# Shaping a Minibinder Interface on a FeoA Family Protein

The target is a FeoA family protein from Croceitalea; the sequence shown may be one domain of it.

Target sequence: MATVAELKKGQKGIIKEFSDAFLPIKLLELGCLPGNMVELVQVAPLKDPIYINVNGSHISIRRSVAAQIELDIIEDTPVL

Starting minibinder sequence: DKADRVLRRAFNRFSRLLRIAMGGKEKLRPTLTREGNTVTLNIREKSGKEQLVILLDDNVGDPKEVEDFFLSVLEQFVEIKKSQ

Structure prediction before any mutation:
């Protein structure tokens, strides 16, 4: 099971489901919904919070919140 | 009410430390808004108009954890500015 907390810089995933019903409503309003894409934008040296692009919105969230967002990681196309 | 007091103290400290860390070269006006269980910290930059939005959930009731989180946000912001 992969979550947003496990993305690497530049890696993308499609939101699948939430592992807990306690996701903040503000994240839903910003587009953290099943079917939407998430990209990890900033490699955080401190690991918390992380800076992500959710369906065009740029936000910083705690890794504990990111770990509740289950996704399907989009495989990168290999260069040759 | 007690949560409001904790948040105001942490935000005031964050704002003071941010001003020091940026050396006064950039006028940053962070704002804190609270909507139910969700707290949003916005940082607007004049040079890049970049906005960092941080969301806290409601199972963080410890004042120490709130202060630690604001410090982590400060460190992340400083690192972002160092890289560009």
């Amino acid at each position: 099971m992969a979550t947003v907390a496990e993305l690497k810089k530049g890696q993308k995933g499609i939101i699948k489901e939430f592992s807990d019903a306690f996701l903040p409503i503000k994240l839903l309003e910003l587009g953290c919904l099943p079917g939407n894409m998430v990209e990890l934008v900033q490699v955080a040296p401190l690991k918390d919070p992380i800076y992500i692009n959710v369906n065009g919105s740029h936000i910083s969230i705690r890794r504990s919140v990111a770990a509740q967002i289950e996704l399907d990681i989009i495989e990168d196309t290999p260069v040759l | 009410d007690k949560a409001d007091r904790v948040l105001r103290r942490a935000f005031n400290r964050f704002s003071r430390l941010l001003r020091i860390a940026m050396g006064g070269k950039e006028k940053l006006r962070p704002t804190l808004t609270r909507e139910g269980n969700t707290v949003t910290l916005n940082i607007r930059e004049k040079s890049g108009k970049e906005q960092l939005v941080i969301l806290l959930d409601d199972n963080v009731g410890d004042p120490k954890e709130v202060e630690d989180f604001f410090l982590s946000v400060l460190e992340q912001f400083v690192e972002i500015k160092k890289s560009q």

The structures here are modelled, and every statement about binding is likewise a computed prediction, not a laboratory measurement.

## Step 1: V39A and E45D

Two replacements come together: V39A in the binder's strand 2 and E45D in a loop. The pair is expected to be a stronger binder than the starting design, so both are carried forward as the current lead.

Neither position has a lasting contact with the target, before or after. The visible change is elsewhere: binder Leu52 now also packs against target His58, and binder Phe69 against target Ile61. These added nonpolar contacts may contribute to the gain, but the model does not show how the replacements bring them about, or which one matters.

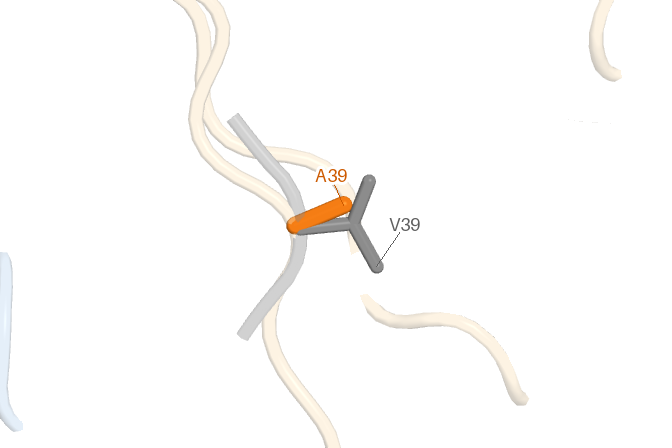
Close-up of V39A, with the old side chain in gray and the new one in orange; target residues would be blue, but none is close enough to be drawn. In every panel, a dashed line is a polar contact in that particular model; only those that persist from model to model count as bonds in the text.

## Step 2: F70L

This replacement sits in the binder's helix 2. Computed binding goes up, and F70L joins the current lead.

Phe70 does not touch the target, and neither does Leu70. Leucine keeps the position nonpolar while removing an aromatic ring. The only listed change at the interface is a loss, as binder Leu56 no longer packs against target Arg62. The contacts therefore do not explain the improvement.

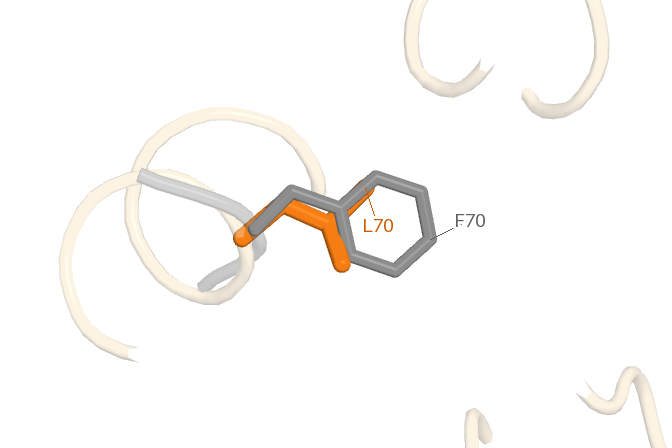
Close-up of F70L, where no target residue is close enough to be drawn.

## Step 3: I80V

Further along helix 2, I80V trims a nonpolar side chain by one carbon. The new design scores above the current lead in predicted binding and takes its place.

Ile80 packs against target Tyr51, and Val80 does the same. A slightly smaller nonpolar side chain may simply suit this spot beside the tyrosine, though the unchanged contact does not prove it.

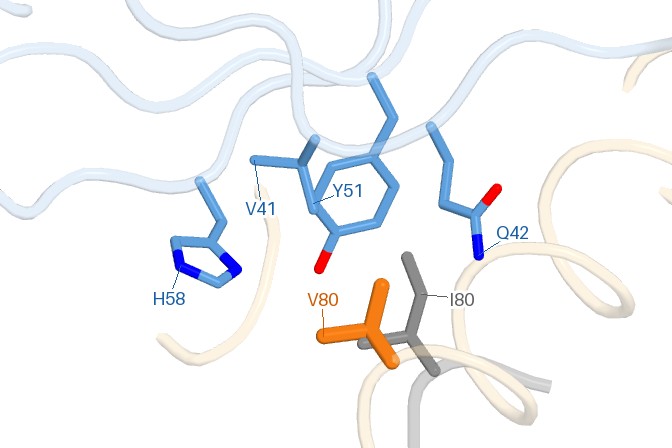
Close-up of I80V, with target residues Val41, Gln42, Tyr51 and His58.

## Step 4: V53H

V53H puts an aromatic, more polar side chain in the binder's strand 3. Predicted binding is about the same, so the current lead stays as it was.

Val53 packs against target Leu30, while its backbone hydrogen-bonds with the backbones of target His58 and Ser60. His53 keeps all of this. Elsewhere, binder Glu35 comes close to target Glu29, a pairing of like charges. The preserved contacts fit the level result, since the backbone bonds do not depend on which side chain is present.

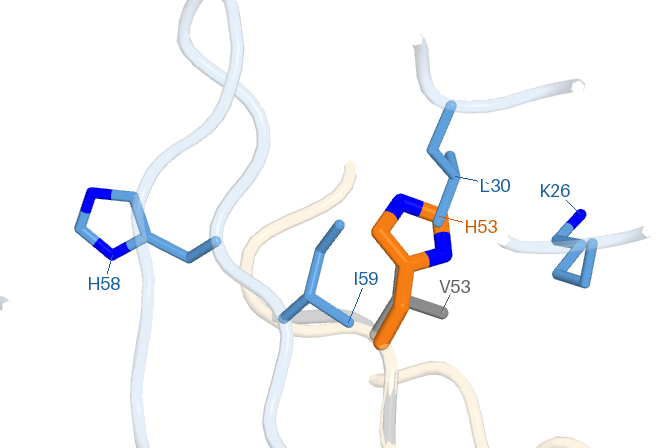
Close-up of V53H, with target residues Lys26, Leu30, His58 and Ile59.

## Step 5: L55T

Two residues along strand 3, L55T exchanges a nonpolar side chain for a smaller, polar one. It is expected to be a far weaker binder, and the current lead is kept.

Leu55 packs against target Lys26, Leu27, Ile59 and Ile61, and its backbone hydrogen-bonds with that of target Ser60. For Thr55 the model offers no placement that can be trusted, so its contacts cannot be read. A likely reason for the drop is that threonine offers too little nonpolar surface to target Leu27, Ile59 and Ile61.

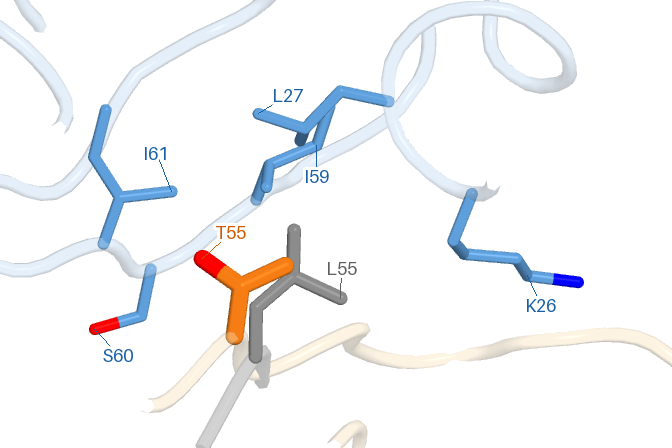
Close-up of L55T, with target residues Lys26, Leu27, Ile59, Ser60 and Ile61.

## Step 6: S72K

S72K places a long, positively charged side chain on helix 2. It neither gains nor loses appreciably in computed binding, and the current lead is unchanged.

Ser72 packs against target Pro49, and so does Lys72. The close approach of binder Glu35 to target Glu29 appears here too. Proline carries no charge, so the added positive charge may find little to work with at this contact.

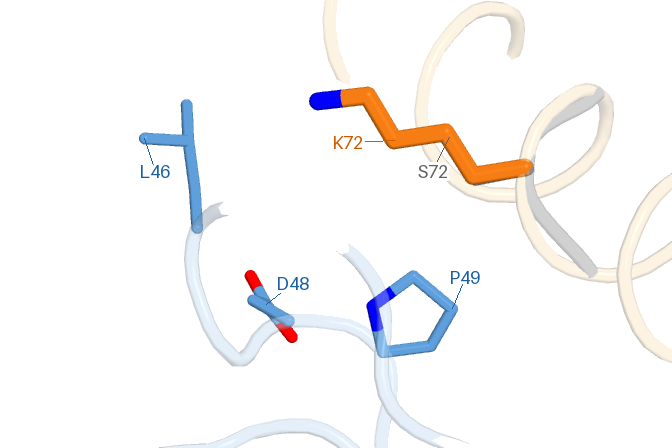
Close-up of S72K, with target residues Leu46, Asp48 and Pro49.

## Step 7: F69Q and V73Y

Both replacements lie on helix 2: F69Q removes an aromatic ring, and V73Y adds one. Together they score far below the current lead in predicted binding and are not kept.

Phe69 packs against target Asp48, Pro49, Ile61 and Arg62; Gln69 only grazes Arg62. Position 73 keeps its packing against target Pro49 and Ser60. Binder Ile54, Leu55 and Ser72 each lose a contact, while binder Asp57 gains a salt bridge with target Arg62 and binder Gln76 a hydrogen bond to the backbone of target Gln42. The lost nonpolar packing at 69 is a plausible cause, but the two replacements were not separated.

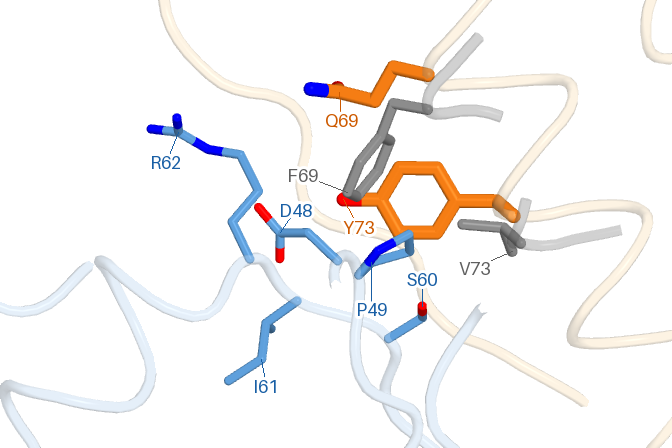
Close-up of F69Q and V73Y, with target residues Asp48, Pro49, Ser60, Ile61 and Arg62.

## Step 8: L55F and V80T

L55F, in strand 3, enlarges a nonpolar side chain; V80T, in helix 2, makes another polar. The pair comes out level with the current lead in computed binding, and the lead stays.

Phe55 keeps every contact of Leu55 and adds target Pro24 and Leu30. Thr80 still packs against target Tyr51. Binder Thr38 also reaches target Pro24, and binder Glu50 forms a salt bridge with target Lys26. Position 55 seems to accept a larger side chain if it is nonpolar, although the extra contacts bring no predicted gain for the pair.

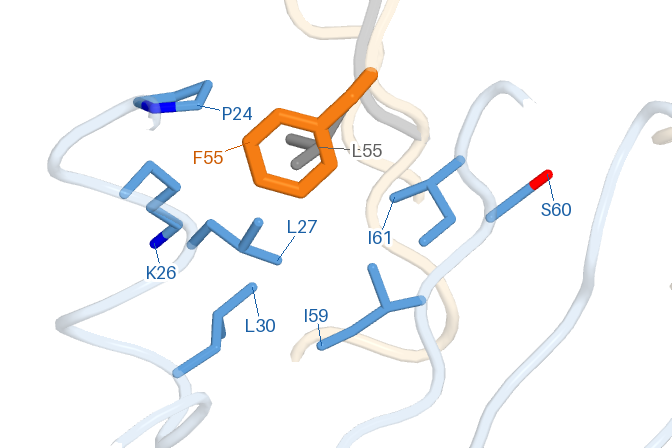
Close-up of L55F, with target residues Pro24, Lys26, Leu27, Leu30, Ile59, Ser60 and Ile61.

## Step 9: E79M

On helix 2, E79M replaces a negative charge with a nonpolar side chain. The result is expected to bind about as well as the current lead, which remains in place.

Glu79 makes only slight contact with target Gln42, and Met79 does no more. With so little contact on either side of the change, the position probably has little influence.

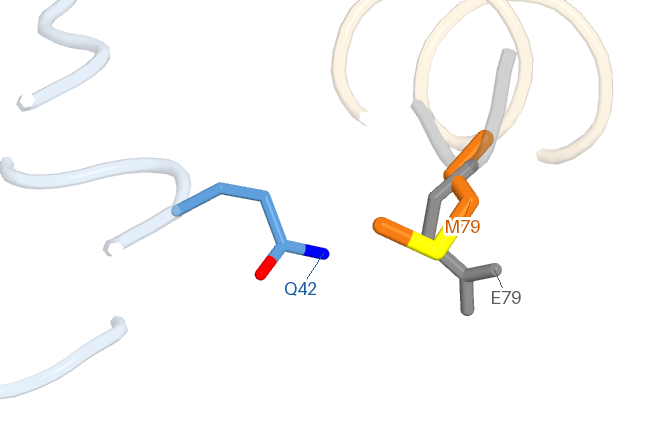
Close-up of E79M, with target residue Gln42.

## Step 10: E50D

E50D shortens an acidic side chain in a binder loop. Predicted binding hardly moves, and the current lead is retained.

Glu50 brushes target Leu30, a contact that Asp50 loses. The charge is the same, and a touch this faint probably contributes little.

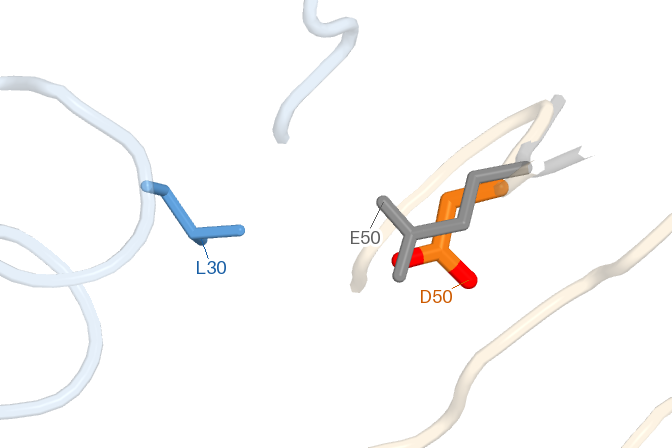
Close-up of E50D, with target residue Leu30.

## Step 11: K2R, E50V and V73A

Three replacements arrive at once: K2R in helix 1, E50V in a loop and V73A in helix 2. Computed binding goes up, and all three enter the current lead.

Position 2 has no lasting target contact with either side chain. Val50 loses the faint touch on target Leu30. Val73 packs against target Pro49 and Ser60, whereas the smaller Ala73 just reaches them. The direct contacts thus shrink while the prediction improves, so they do not explain the gain, and the three cannot be ranked against one another.

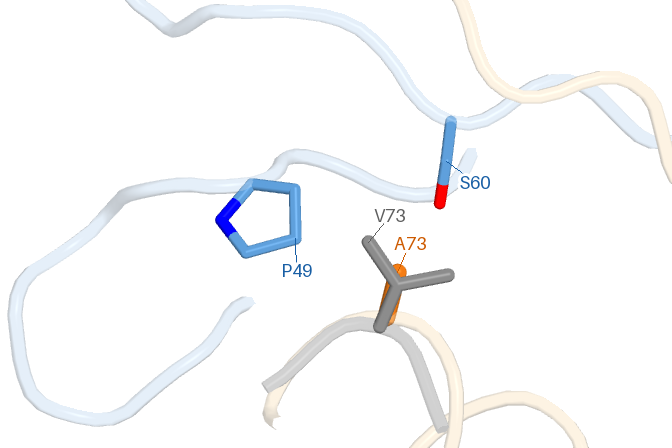
Close-up of V73A, with target residues Pro49 and Ser60.

## Step 12: I54F and L55H

These are neighbors in strand 3: I54F brings in a larger aromatic side chain, and L55H a more polar one. The pair is expected to be a far weaker binder, leaving the current lead in place.

Ile54 packs against target Ser60, and Leu55 holds the nonpolar contacts described in step 5. Neither new side chain has a reliable modelled position. Polar histidine may suit the nonpolar surroundings of position 55 poorly, as threonine seemed to, but I54F could share the blame.

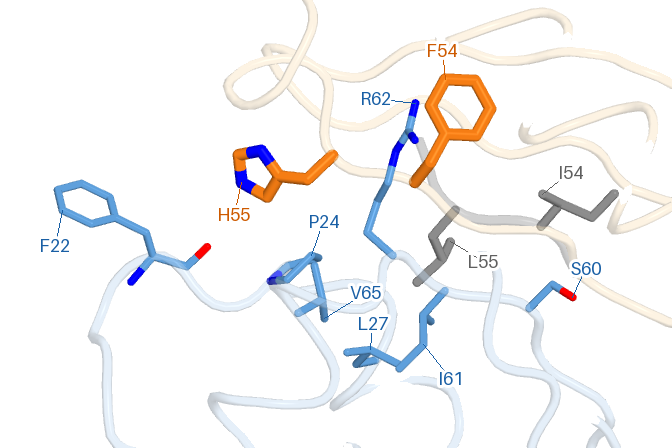
Close-up of L55H and I54F, laid onto the earlier design's pose, with target residues Phe22, Pro24, Leu27, Ser60, Ile61, Arg62 and Val65.

## Step 13: E65L, F69Y and F77Y

All three replacements are on helix 2: E65L removes a charge, while F69Y and F77Y each add a hydroxyl group to an aromatic ring. Together they roughly match the current lead in predicted binding, and it stays.

Glu65 forms a salt bridge with target Arg62 but also lies near the like charge of target Asp48; Leu65 touches neither. Tyr69 loses target Ile61, keeps Asp48, Pro49 and Arg62, and gains a hydrogen bond to Arg62's backbone. Tyr77 packs more firmly on target Tyr51. Binder Asp57 now forms a salt bridge with Arg62, which may offset the one lost at 65.

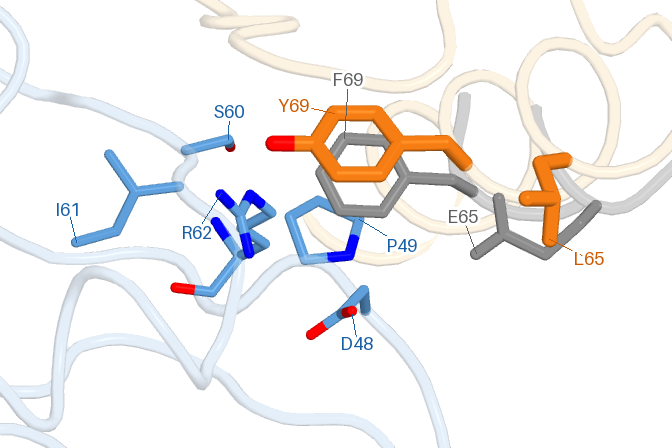
Close-up of F69Y and E65L, with target residues Asp48, Pro49, Ser60, Ile61 and Arg62.

## Step 14: L52T

L52T makes a strand 3 side chain smaller and polar. It is expected to be a weaker binder than the current lead, so Leu52 stays.

Leu52 packs against target Tyr51, His58 and Ile59. Thr52 keeps the first two and gains a hydrogen bond to Tyr51, but loses Ile59. That lost nonpolar contact may cost more than the new bond returns.

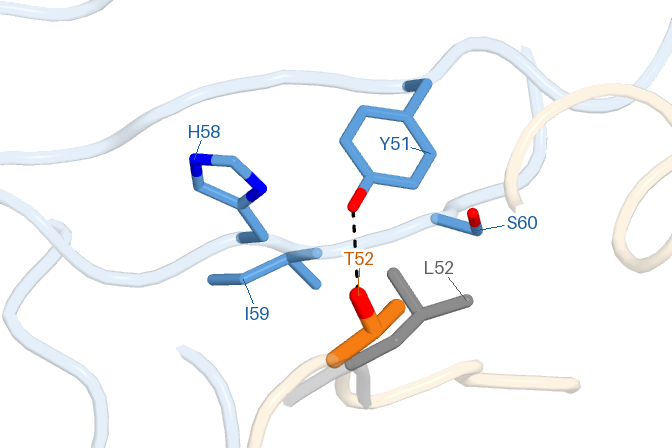
Close-up of L52T, with target residues Tyr51, His58, Ile59 and Ser60.

## Step 15: L52F

The same position now receives a larger, aromatic side chain. L52F scores below the current lead in computed binding and is set aside.

Phe52 still packs against target Tyr51 and His58, and it picks up target Ser60, but Ile59 is lost again. Leucine's contact with Ile59 is what both weaker variants lack, which makes it a reasonable suspect.

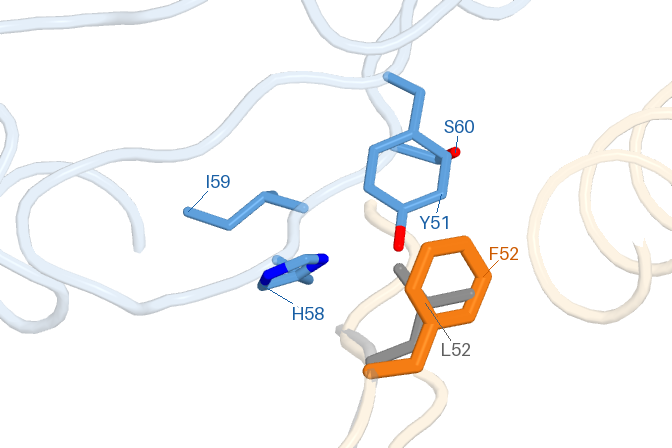
Close-up of L52F, with target residues Tyr51, His58, Ile59 and Ser60.

## Step 16: S72T and Q76T

Both replacements put threonine on helix 2. Computed binding goes down, and neither is carried forward.

Thr72 packs against target Pro49 as Ser72 did. Thr76 still packs against target Gln42 and Tyr51, but the hydrogen bond from Gln76 to Pro49's backbone disappears. A new salt bridge between binder Asp58 and target Arg62 does not rescue the prediction. The lost bond is a likely contributor, though S72T was not tested alone.

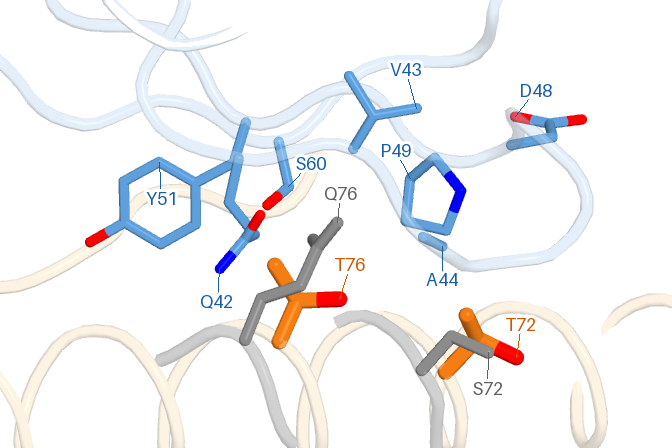
Close-up of Q76T and S72T, with target residues Gln42, Val43, Ala44, Asp48, Pro49, Tyr51 and Ser60.

## Step 17: V53W

V53W places a large aromatic side chain in strand 3. Predicted binding is again much the same, and the current lead does not change.

Trp53 retains target Leu30 and the backbone hydrogen bonds to His58 and Ser60, and adds packing on target Lys26 and Ile59. As with histidine, the backbone bonds survive; the extra packing brings no evident benefit.

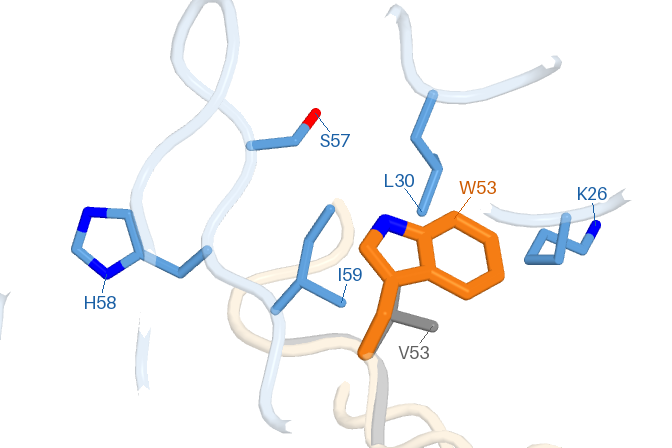
Close-up of V53W, with target residues Lys26, Leu30, Ser57, His58 and Ile59.

## Step 18: T40I, L52T and E65I

T40I in strand 2 and E65I in helix 2 accompany L52T in strand 3. The trio is expected to be a weaker binder, and the current lead stands.

Ile40 packs more fully on target Lys26. Thr52 again loses Ile59, and Ile65 gives up the salt bridge with target Arg62, although binder Asp57 forms one instead. L52T was also weaker alone, so it may account for much of the drop; the other two remain unresolved.

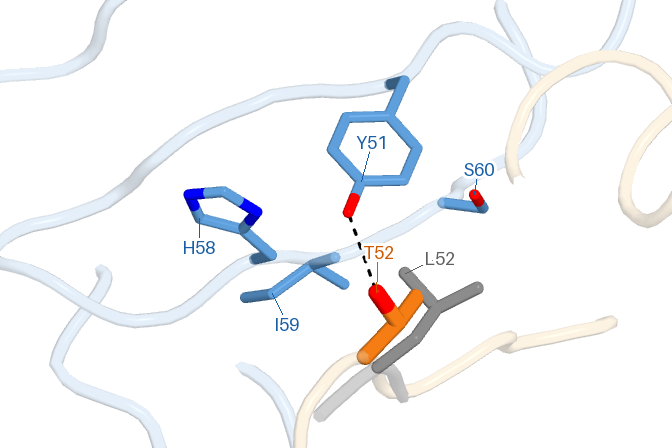
Close-up of L52T, with target residues Tyr51, His58, Ile59 and Ser60.

## The final design

The best design overall is the lead from step 11, carrying K2R, V39A, E45D, E50V, F70L, V73A and I80V. It is predicted to bind far more strongly than the starting design.

Final minibinder sequence: DRADRVLRRAFNRFSRLLRIAMGGKEKLRPTLTREGNTATLNIRDKSGKVQLVILLDDNVGDPKEVEDFLLSALEQFVEVKKSQ

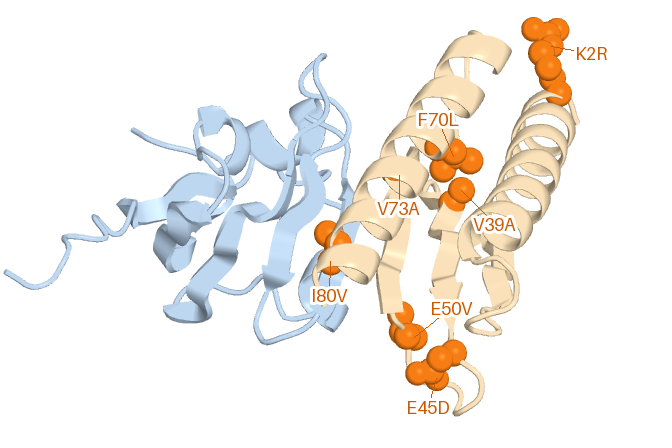
The whole final complex, with the target pale blue, the binder pale orange and the side chains that differ from the start shown as orange spheres.

## What this target wants from a binder

The predictions favor a nonpolar strand 3 laid against the target. Position 55 matters most clearly: leucine meets target Leu27, Ile59 and Ile61, phenylalanine is tolerated in a pair, and polar threonine is best avoided, with histidine also suspect. Position 52 favors leucine over both threonine and phenylalanine. Position 53 is permissive, perhaps because its backbone does much of the work.

On helix 2, an aromatic side chain at 69 looks valuable beside target Pro49 and Arg62; glutamine appeared only in a much weaker pair. Glutamine at 76 is worth keeping for its hydrogen bond to Pro49's backbone, though that evidence comes from a double replacement. A small nonpolar residue suits 80, next to target Tyr51, where valine is preferred to isoleucine. Glu65 can pair with target Arg62, but its importance is unsettled.

Finally, more contact does not reliably mean better predicted binding. Several gains came from positions that barely meet the target, or do not meet it at all, and the contacts leave those gains unexplained.